# Fitting a minibinder to a DUF4258 domain

The surface this minibinder covered on its target, a bacterial DUF4258 domain-containing protein, had two main parts. One was a strand running into a helix. The other was a leucine-bearing loop and its neighboring strands, fringed by charged side chains.

Target sequence: MREVPNQIISLVKDHQVLFSAKARHQLDTGIFDSDDLIHSVLYGQVVKKERDEERAFHYKYTIIGPARSGITIYSCGKIVNLLEKAYFIITFHETR

Starting binder, 63 residues: QVIEYFEFSGSRYSGLDKVLEEIYKKYKDKPNAVVIIIDLKTGKKYPIKLTKEKLSLLKELFN

Computed backbone of the complex, before any changes:
């Protein structure tokens, strides 16, 4: 496992985060809010880094880290540039 | 080239995502359209060309 890249940490700390429709629904209906998901990225580790099939020279990151409660969250995200650079969280789920 | 203005206020989680979804629904079949997104809190304007790459990303966000 590797540390989360500094670029991702900076984006998350600056609140430049986007959520997929699926992730937003999970946040609205589940036991975690967006701050839990952000916490899991800030204090997590990268367990997988893979090339994004749709964008050359871009990567998707699978990050495992704790929610504020300590429950482990797996998330998949990538750096995107729509208005400005942001970290886009595509999916997440808790683990036991 | 189409220029349309979209405005958001509030936090990024509550406002910007909804504006991006609206843009995707309206422009998913109109590549290379140009839109301007305005952050009402700061007055900052973001001119964005909706290239195929950006439309693909918007699809991923809202699919």
């Amino acid at each position: 496992m590797r540390e989360v890249p500094n670029q991702i940490i900076s984006l998350v700390k600056d609140h430049q985060v986007l959520f997929s429709a699926k992730a937003r629904h999970q946040l609205d209906t589940g036991i975690f809010d967006s701050d839990d998901l952000i916490h899991s990225v800030l204090y997590g580790q990268v367990v997988k880094k893979e090339r994004d099939e749709e964008r050359a020279f871009h990567y998707k990151y699978t990050i495992i880290g704790p929610a504020r409660s300590g429950i482990t969250i797996y998330s998949c995200g990538k750096i995107v540039n729509l208005l400005e650079k942001a970290y886009f969280i595509i999916t997440f789920h808790e683990t036991r | 080239q189409v220029i349309e203005y979209f405005e958001f206020s509030g936090s990024r989680y509550s406002g910007l995502d909804k504006v991006l979804e609206e843009i995707y629904k309206k422009y998913k079949d109109k590549p290379n359209a140009v839109v301007i997104i305005i952050d009402l809190k700061t007055g900052k304007k973001y001119p964005i060309k909706l290239t195929k790459e950006k439309l693909s990303l918007l699809k991923e966000l809202f699919n």

Every structure and outcome here was computed, not measured.

## The charged rim and the binder's first helix

The first step, p.Glu60Arg, replaced a second-helix glutamate that paired with target Lys78, touched target Phe88 and lay near target Glu54. With this mutation, the binder was predicted to grip about the same. Arginine paired with target Glu54 but faced target Lys78, perhaps trading one attraction and repulsion for another. The starting sequence remained the working design, since only improvements were kept.

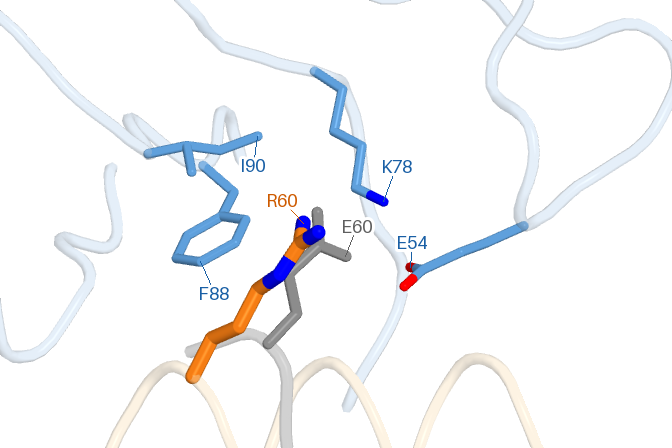
p.Glu60Arg near target Glu54, Lys78 and Phe88, with the old side chain gray, the new one orange and target residues blue. Each close-up shows one of several predicted models, with close polar atoms joined by dashes; the description keeps to bonds found in a majority of the models.

In the first helix, p.Tyr13Met removed a ring resting against target Val17, Phe19 and Ser34. The variant was modelled as neither stronger nor weaker. Methionine kept only the contact with target Phe19, suggesting that a flexible hydrophobic side chain sufficed in this background.

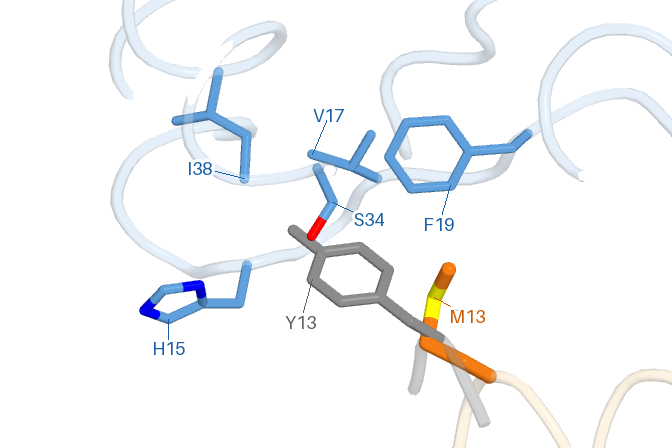
p.Tyr13Met beside target Val17, Phe19 and Ser34.

Further along, p.Leu20Val shortened a leucine that grazed target Leu18, Leu82 and Leu83. The change was computed to be affinity-neutral. Valine just reached target Leu82, and there had probably been little packing to lose.

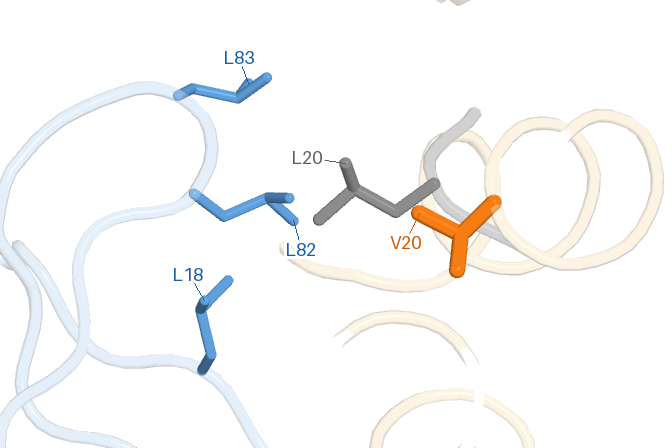
p.Leu20Val with target Leu18, Leu82 and Leu83.

## The binder's C-terminal end

The next step, p.Phe62Gln, replaced a second-helix ring lying against target Arg24. The predicted interaction was reinforced, and this became the working design. Glutamine only brushed target Ala21, but binder Asn63 gained a backbone hydrogen bond to that residue, binder Leu61 reached target Leu18, and binder Tyr46 met target Glu84. Removing the bulky ring may have let its neighbors settle closer.

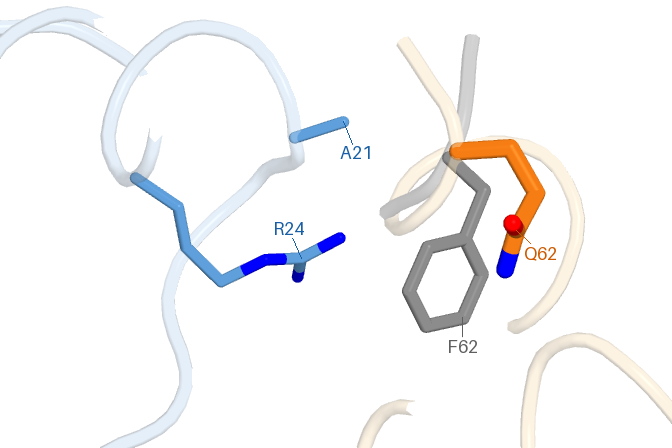
p.Phe62Gln near target Ala21 and Arg24.

At the terminus, p.Asn63Gln lengthened a residue whose backbone hydrogen-bonded to target Ala21 and Lys22. The modelled grip stayed about the same. Glutamine only skimmed target Ser20, Ala21 and Lys22, so those bonds seemed dispensable.

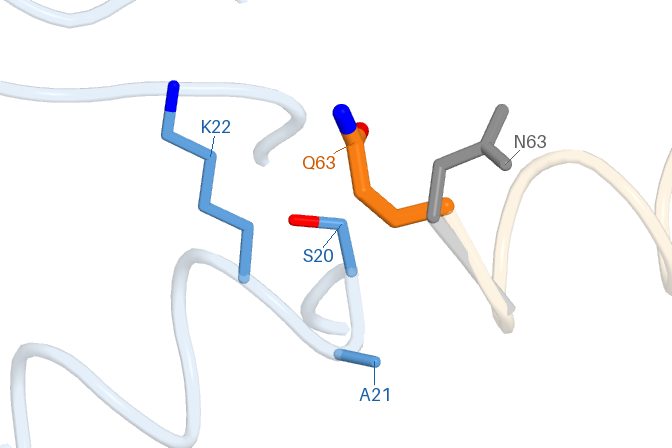
p.Asn63Gln beside target Ser20, Ala21 and Lys22.

Then p.Glu60Asp shortened the acid contacting target Lys78 and Phe88. Built from the working design, this variant was the weaker binder in prediction. Aspartate kept both contacts but sat near the like charge of target Glu54, while binder Tyr13 and Tyr46 lost contact with target Arg24 and Glu84, respectively. Its shorter reach may have shifted the fit.

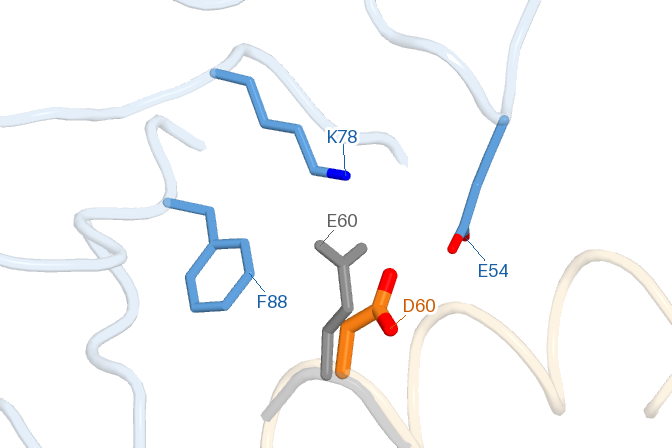
p.Glu60Asp among target Glu54, Lys78 and Phe88.

## Around the target's helix

In the binder's first helix, p.Asp17Ser removed an acid that touched target Arg24 and formed a salt bridge with it. For the modelled complex, this was an affinity-enhancing change, and it joined p.Phe62Gln in the working design. Serine still touched the arginine, and binder Tyr13 gained contact with target Ser34. A small neutral residue perhaps seated the helix well enough to outweigh the lost charge pair.

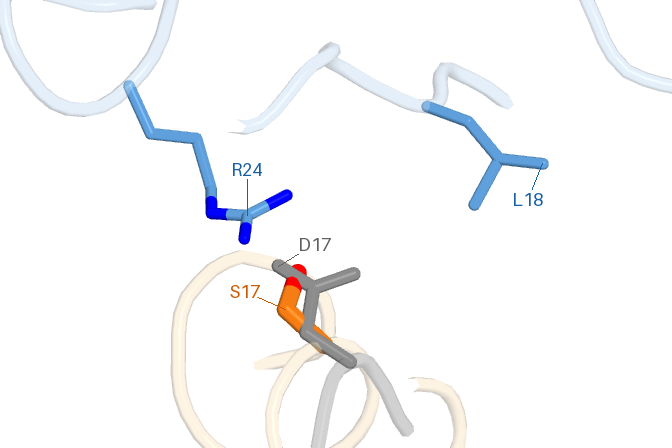
p.Asp17Ser with target Leu18 and Arg24.

Next, p.Tyr13Glu replaced a tyrosine that by now nestled against target Phe19, Arg24, Leu27 and Ser34, hydrogen-bonding to target Asp28 and the arginine's backbone. The mutation undermined the predicted interaction. Glutamate touched target Phe19 and Ser34 and hydrogen-bonded to the latter, but lost the rest. A charged group probably suited this partly hydrophobic patch less than tyrosine or methionine had.

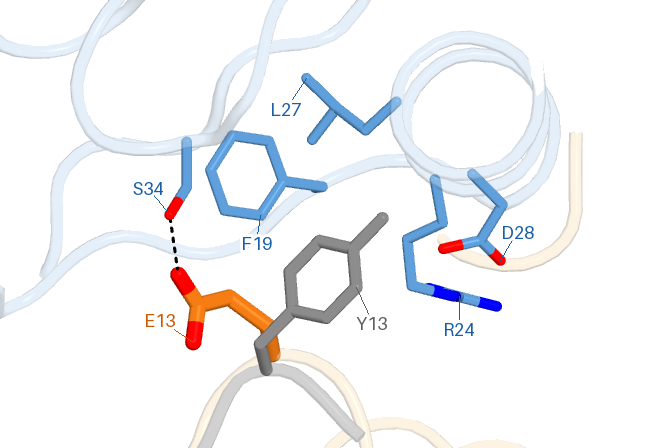
p.Tyr13Glu among target Phe19, Arg24, Leu27, Asp28 and Ser34.

One position along, p.Ser14Leu enlarged a residue with no consistent target partner. With it, the binder was expected to grip far worse. Leucine pressed against target Arg24, and binder Lys44 lost its salt bridge to target Glu84. The added bulk may have nudged the binder out of position.

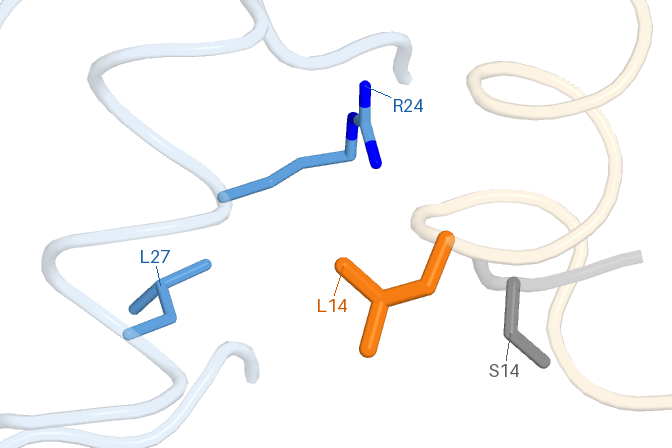
p.Ser14Leu near target Arg24 and Leu27.

The following step revisited p.Asn63Gln in the updated working design, where asparagine still bonded to the backbone of target Ala21 and Lys22. The variant was predicted to be neither stronger nor weaker. This time glutamine kept both bonds, which used main-chain atoms and apparently did not require asparagine.

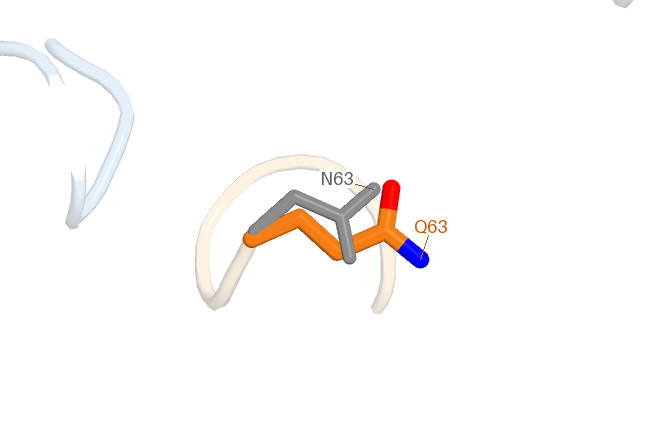
p.Asn63Gln, with no target residue close enough to draw.

## The target's leucine loop and its flanks

Back in the first helix, p.Arg12Ser removed an arginine salt-bridged to target Glu84. The change sharply reduced computed affinity. Serine made no lasting contact, probably because it lacked both the reach and the charge to engage that acid.

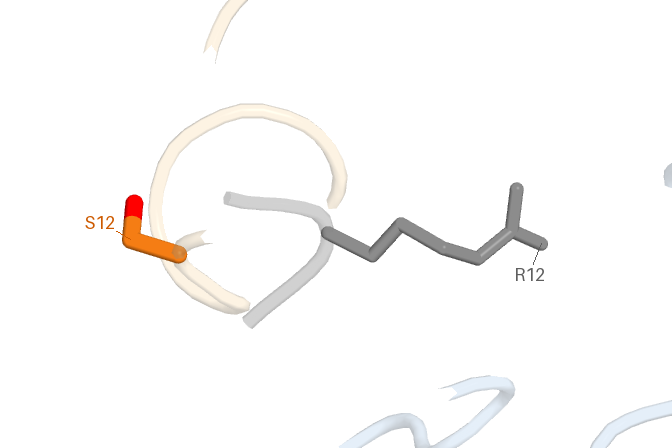
p.Arg12Ser, with the old binder laid onto the new pose and no target residue close enough to draw.

In the second helix, p.Leu57Ile reshaped a side chain lying against target Val80, Leu82 and Phe88. The predicted interaction was undisturbed. Isoleucine lost target Phe88, and binder Lys54 lost its bond to the backbone of target Asn81, but the remaining hydrophobic contacts apparently sufficed.

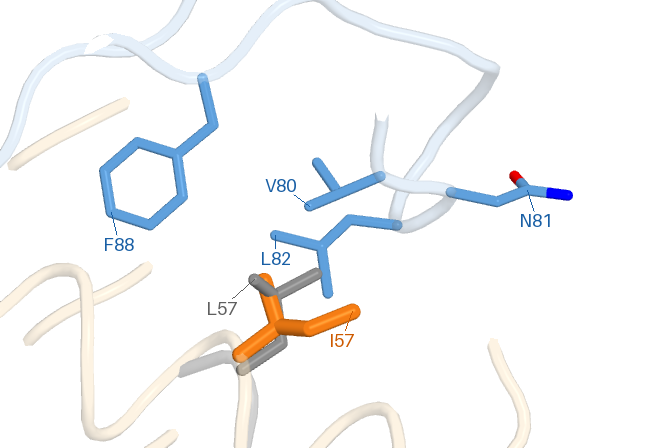
p.Leu57Ile with target Val80, Asn81, Leu82 and Phe88.

Then p.Glu60Lys reversed the charge of the glutamate that contacted target Lys78 and Phe88 and now lay near target Asp52. The binder's modelled grip was far worse. Lysine paired with target Glu54 and faced the like charge of target Lys78. Arginine had done the same without penalty, so charge alone did not explain the result. Arginine's added backbone bond to target Ala21, or the earlier background, may have mattered.

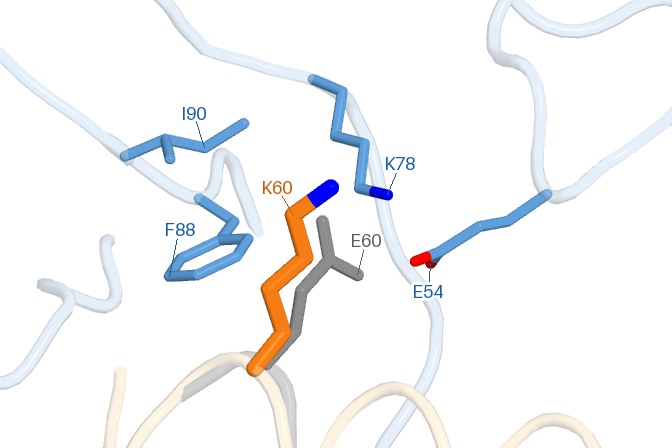
p.Glu60Lys near target Glu54, Lys78 and Phe88.

Another step, p.Leu57Phe, put a ring in place of the leucine touching target Val80, Leu82 and Phe88. This variant was predicted to be the weaker binder. Phenylalanine kept those partners and added target Leu18, but binder Tyr13 lost target Ser34 and binder Lys54 lost its bond to target Asn81. Since the isoleucine variant had tolerated losing that bond, bulk seemed the likelier cause.

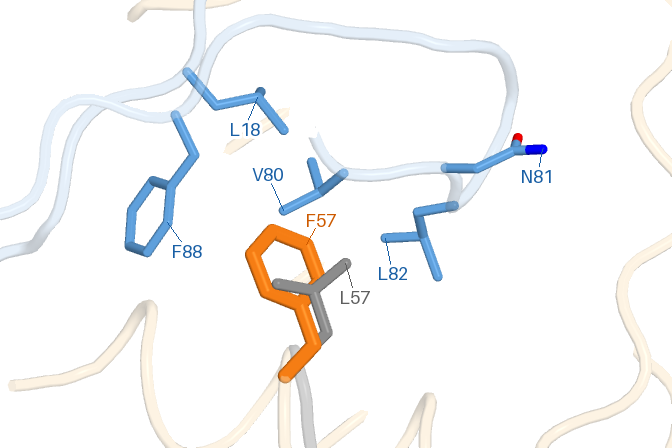
p.Leu57Phe among target Leu18, Val80, Leu82 and Phe88.

On the binder's third strand, p.Tyr46Lys replaced a ring leaning on target Leu83. In the modelled complex, the change was affinity-reducing. Lysine kept that contact and paired with target Glu84, but binder Lys44 lost its own bridge to that acid. The mutation seemingly just moved a salt bridge while giving up aromatic surface.

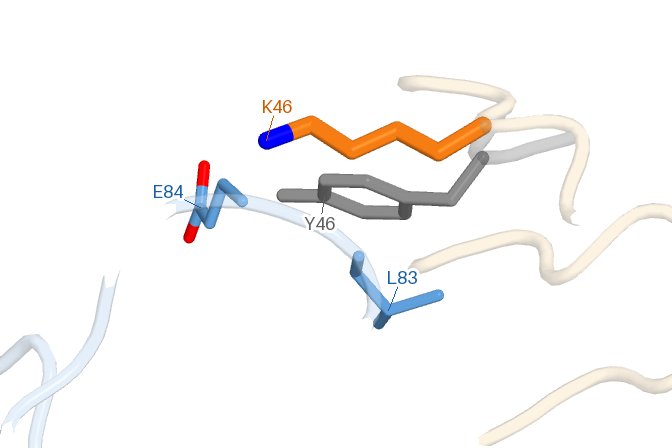
p.Tyr46Lys beside target Leu83 and Glu84.

In the second helix, p.Lys54Arg exchanged a lysine that lay against target Leu82 and hydrogen-bonded to the backbone of target Asn81 and Leu82. The computed interaction was undermined. Arginine retained the packing but neither bond, suggesting that the geometry of lysine's tip mattered beyond its charge.

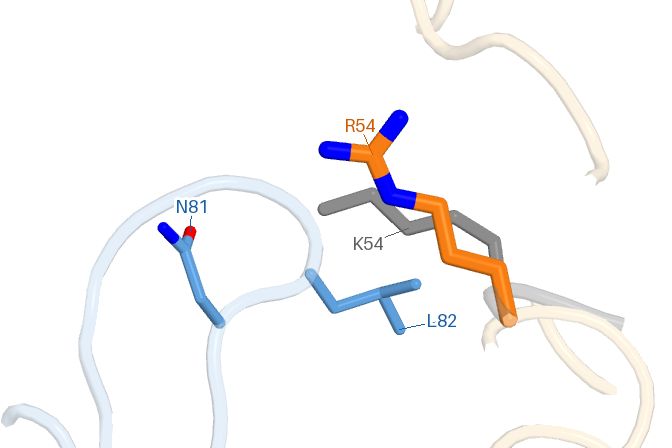
p.Lys54Arg near target Asn81 and Leu82.

On the second strand, p.Ile37Arg introduced a charge where isoleucine touched target Leu83. With it, the binder was predicted to grip far worse. Arginine still touched that leucine, bonded to its backbone and paired with target Glu84. However, binder Ser17, Lys44 and Tyr46 lost their contacts with target Arg24, Glu84 and Leu83, respectively. Accommodating the long side chain probably disturbed the wider interface.

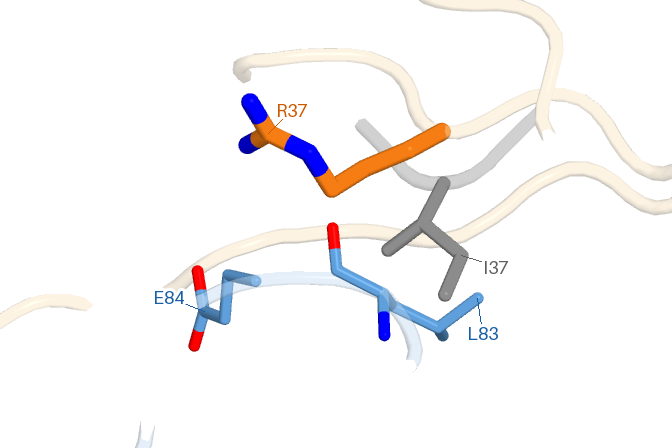
p.Ile37Arg near target Leu83 and Glu84, with the old binder laid onto the new pose.

The mutation p.Lys54Ile removed the amine that bonded to the backbone of target Asn81 and Leu82. The variant was modelled as weaker than the working design. Isoleucine kept only the packing against target Leu82, as arginine had, again pointing to the lost hydrogen bonds.

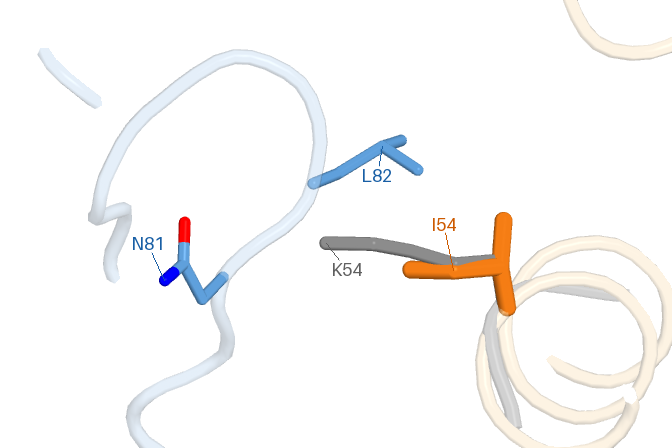
p.Lys54Ile beside target Asn81 and Leu82.

## The whole interface

The best design carried p.Asp17Ser and p.Phe62Gln. It was predicted to bind far better than the start, with a confidently modelled interface.

Final sequence: QVIEYFEFSGSRYSGLSKVLEEIYKKYKDKPNAVVIIIDLKTGKKYPIKLTKEKLSLLKELQN

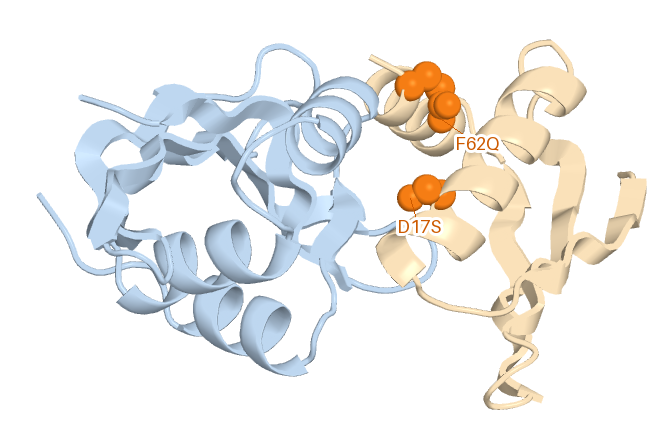
The final complex, with the target pale blue, the binder pale orange and the side chains changed by p.Asp17Ser and p.Phe62Gln as orange spheres.

The predictions favored hydrophobic cover for target Leu82 and Leu83, supplied by binder Leu16, Leu20, Ile37, Tyr46, Ile48, Leu57 and Leu58. Around it they favored specific polar partners: binder Arg12 and Lys44 for target Glu84, binder Lys54 for the loop's backbone, and binder Glu60 for target Lys78. Near the target's helix, they preferred a large uncharged residue at binder position 13, serines at 14 and 17, and glutamine over phenylalanine at 62.

The changes they disfavored were extra bulk at binder positions 14 and 57, an acid at 13, positive charges at 37 and 46, aspartate or lysine at 60, and the loss of binder Arg12 or Lys54. Both predicted gains came from smaller, neutral polar side chains at positions that had touched target Arg24.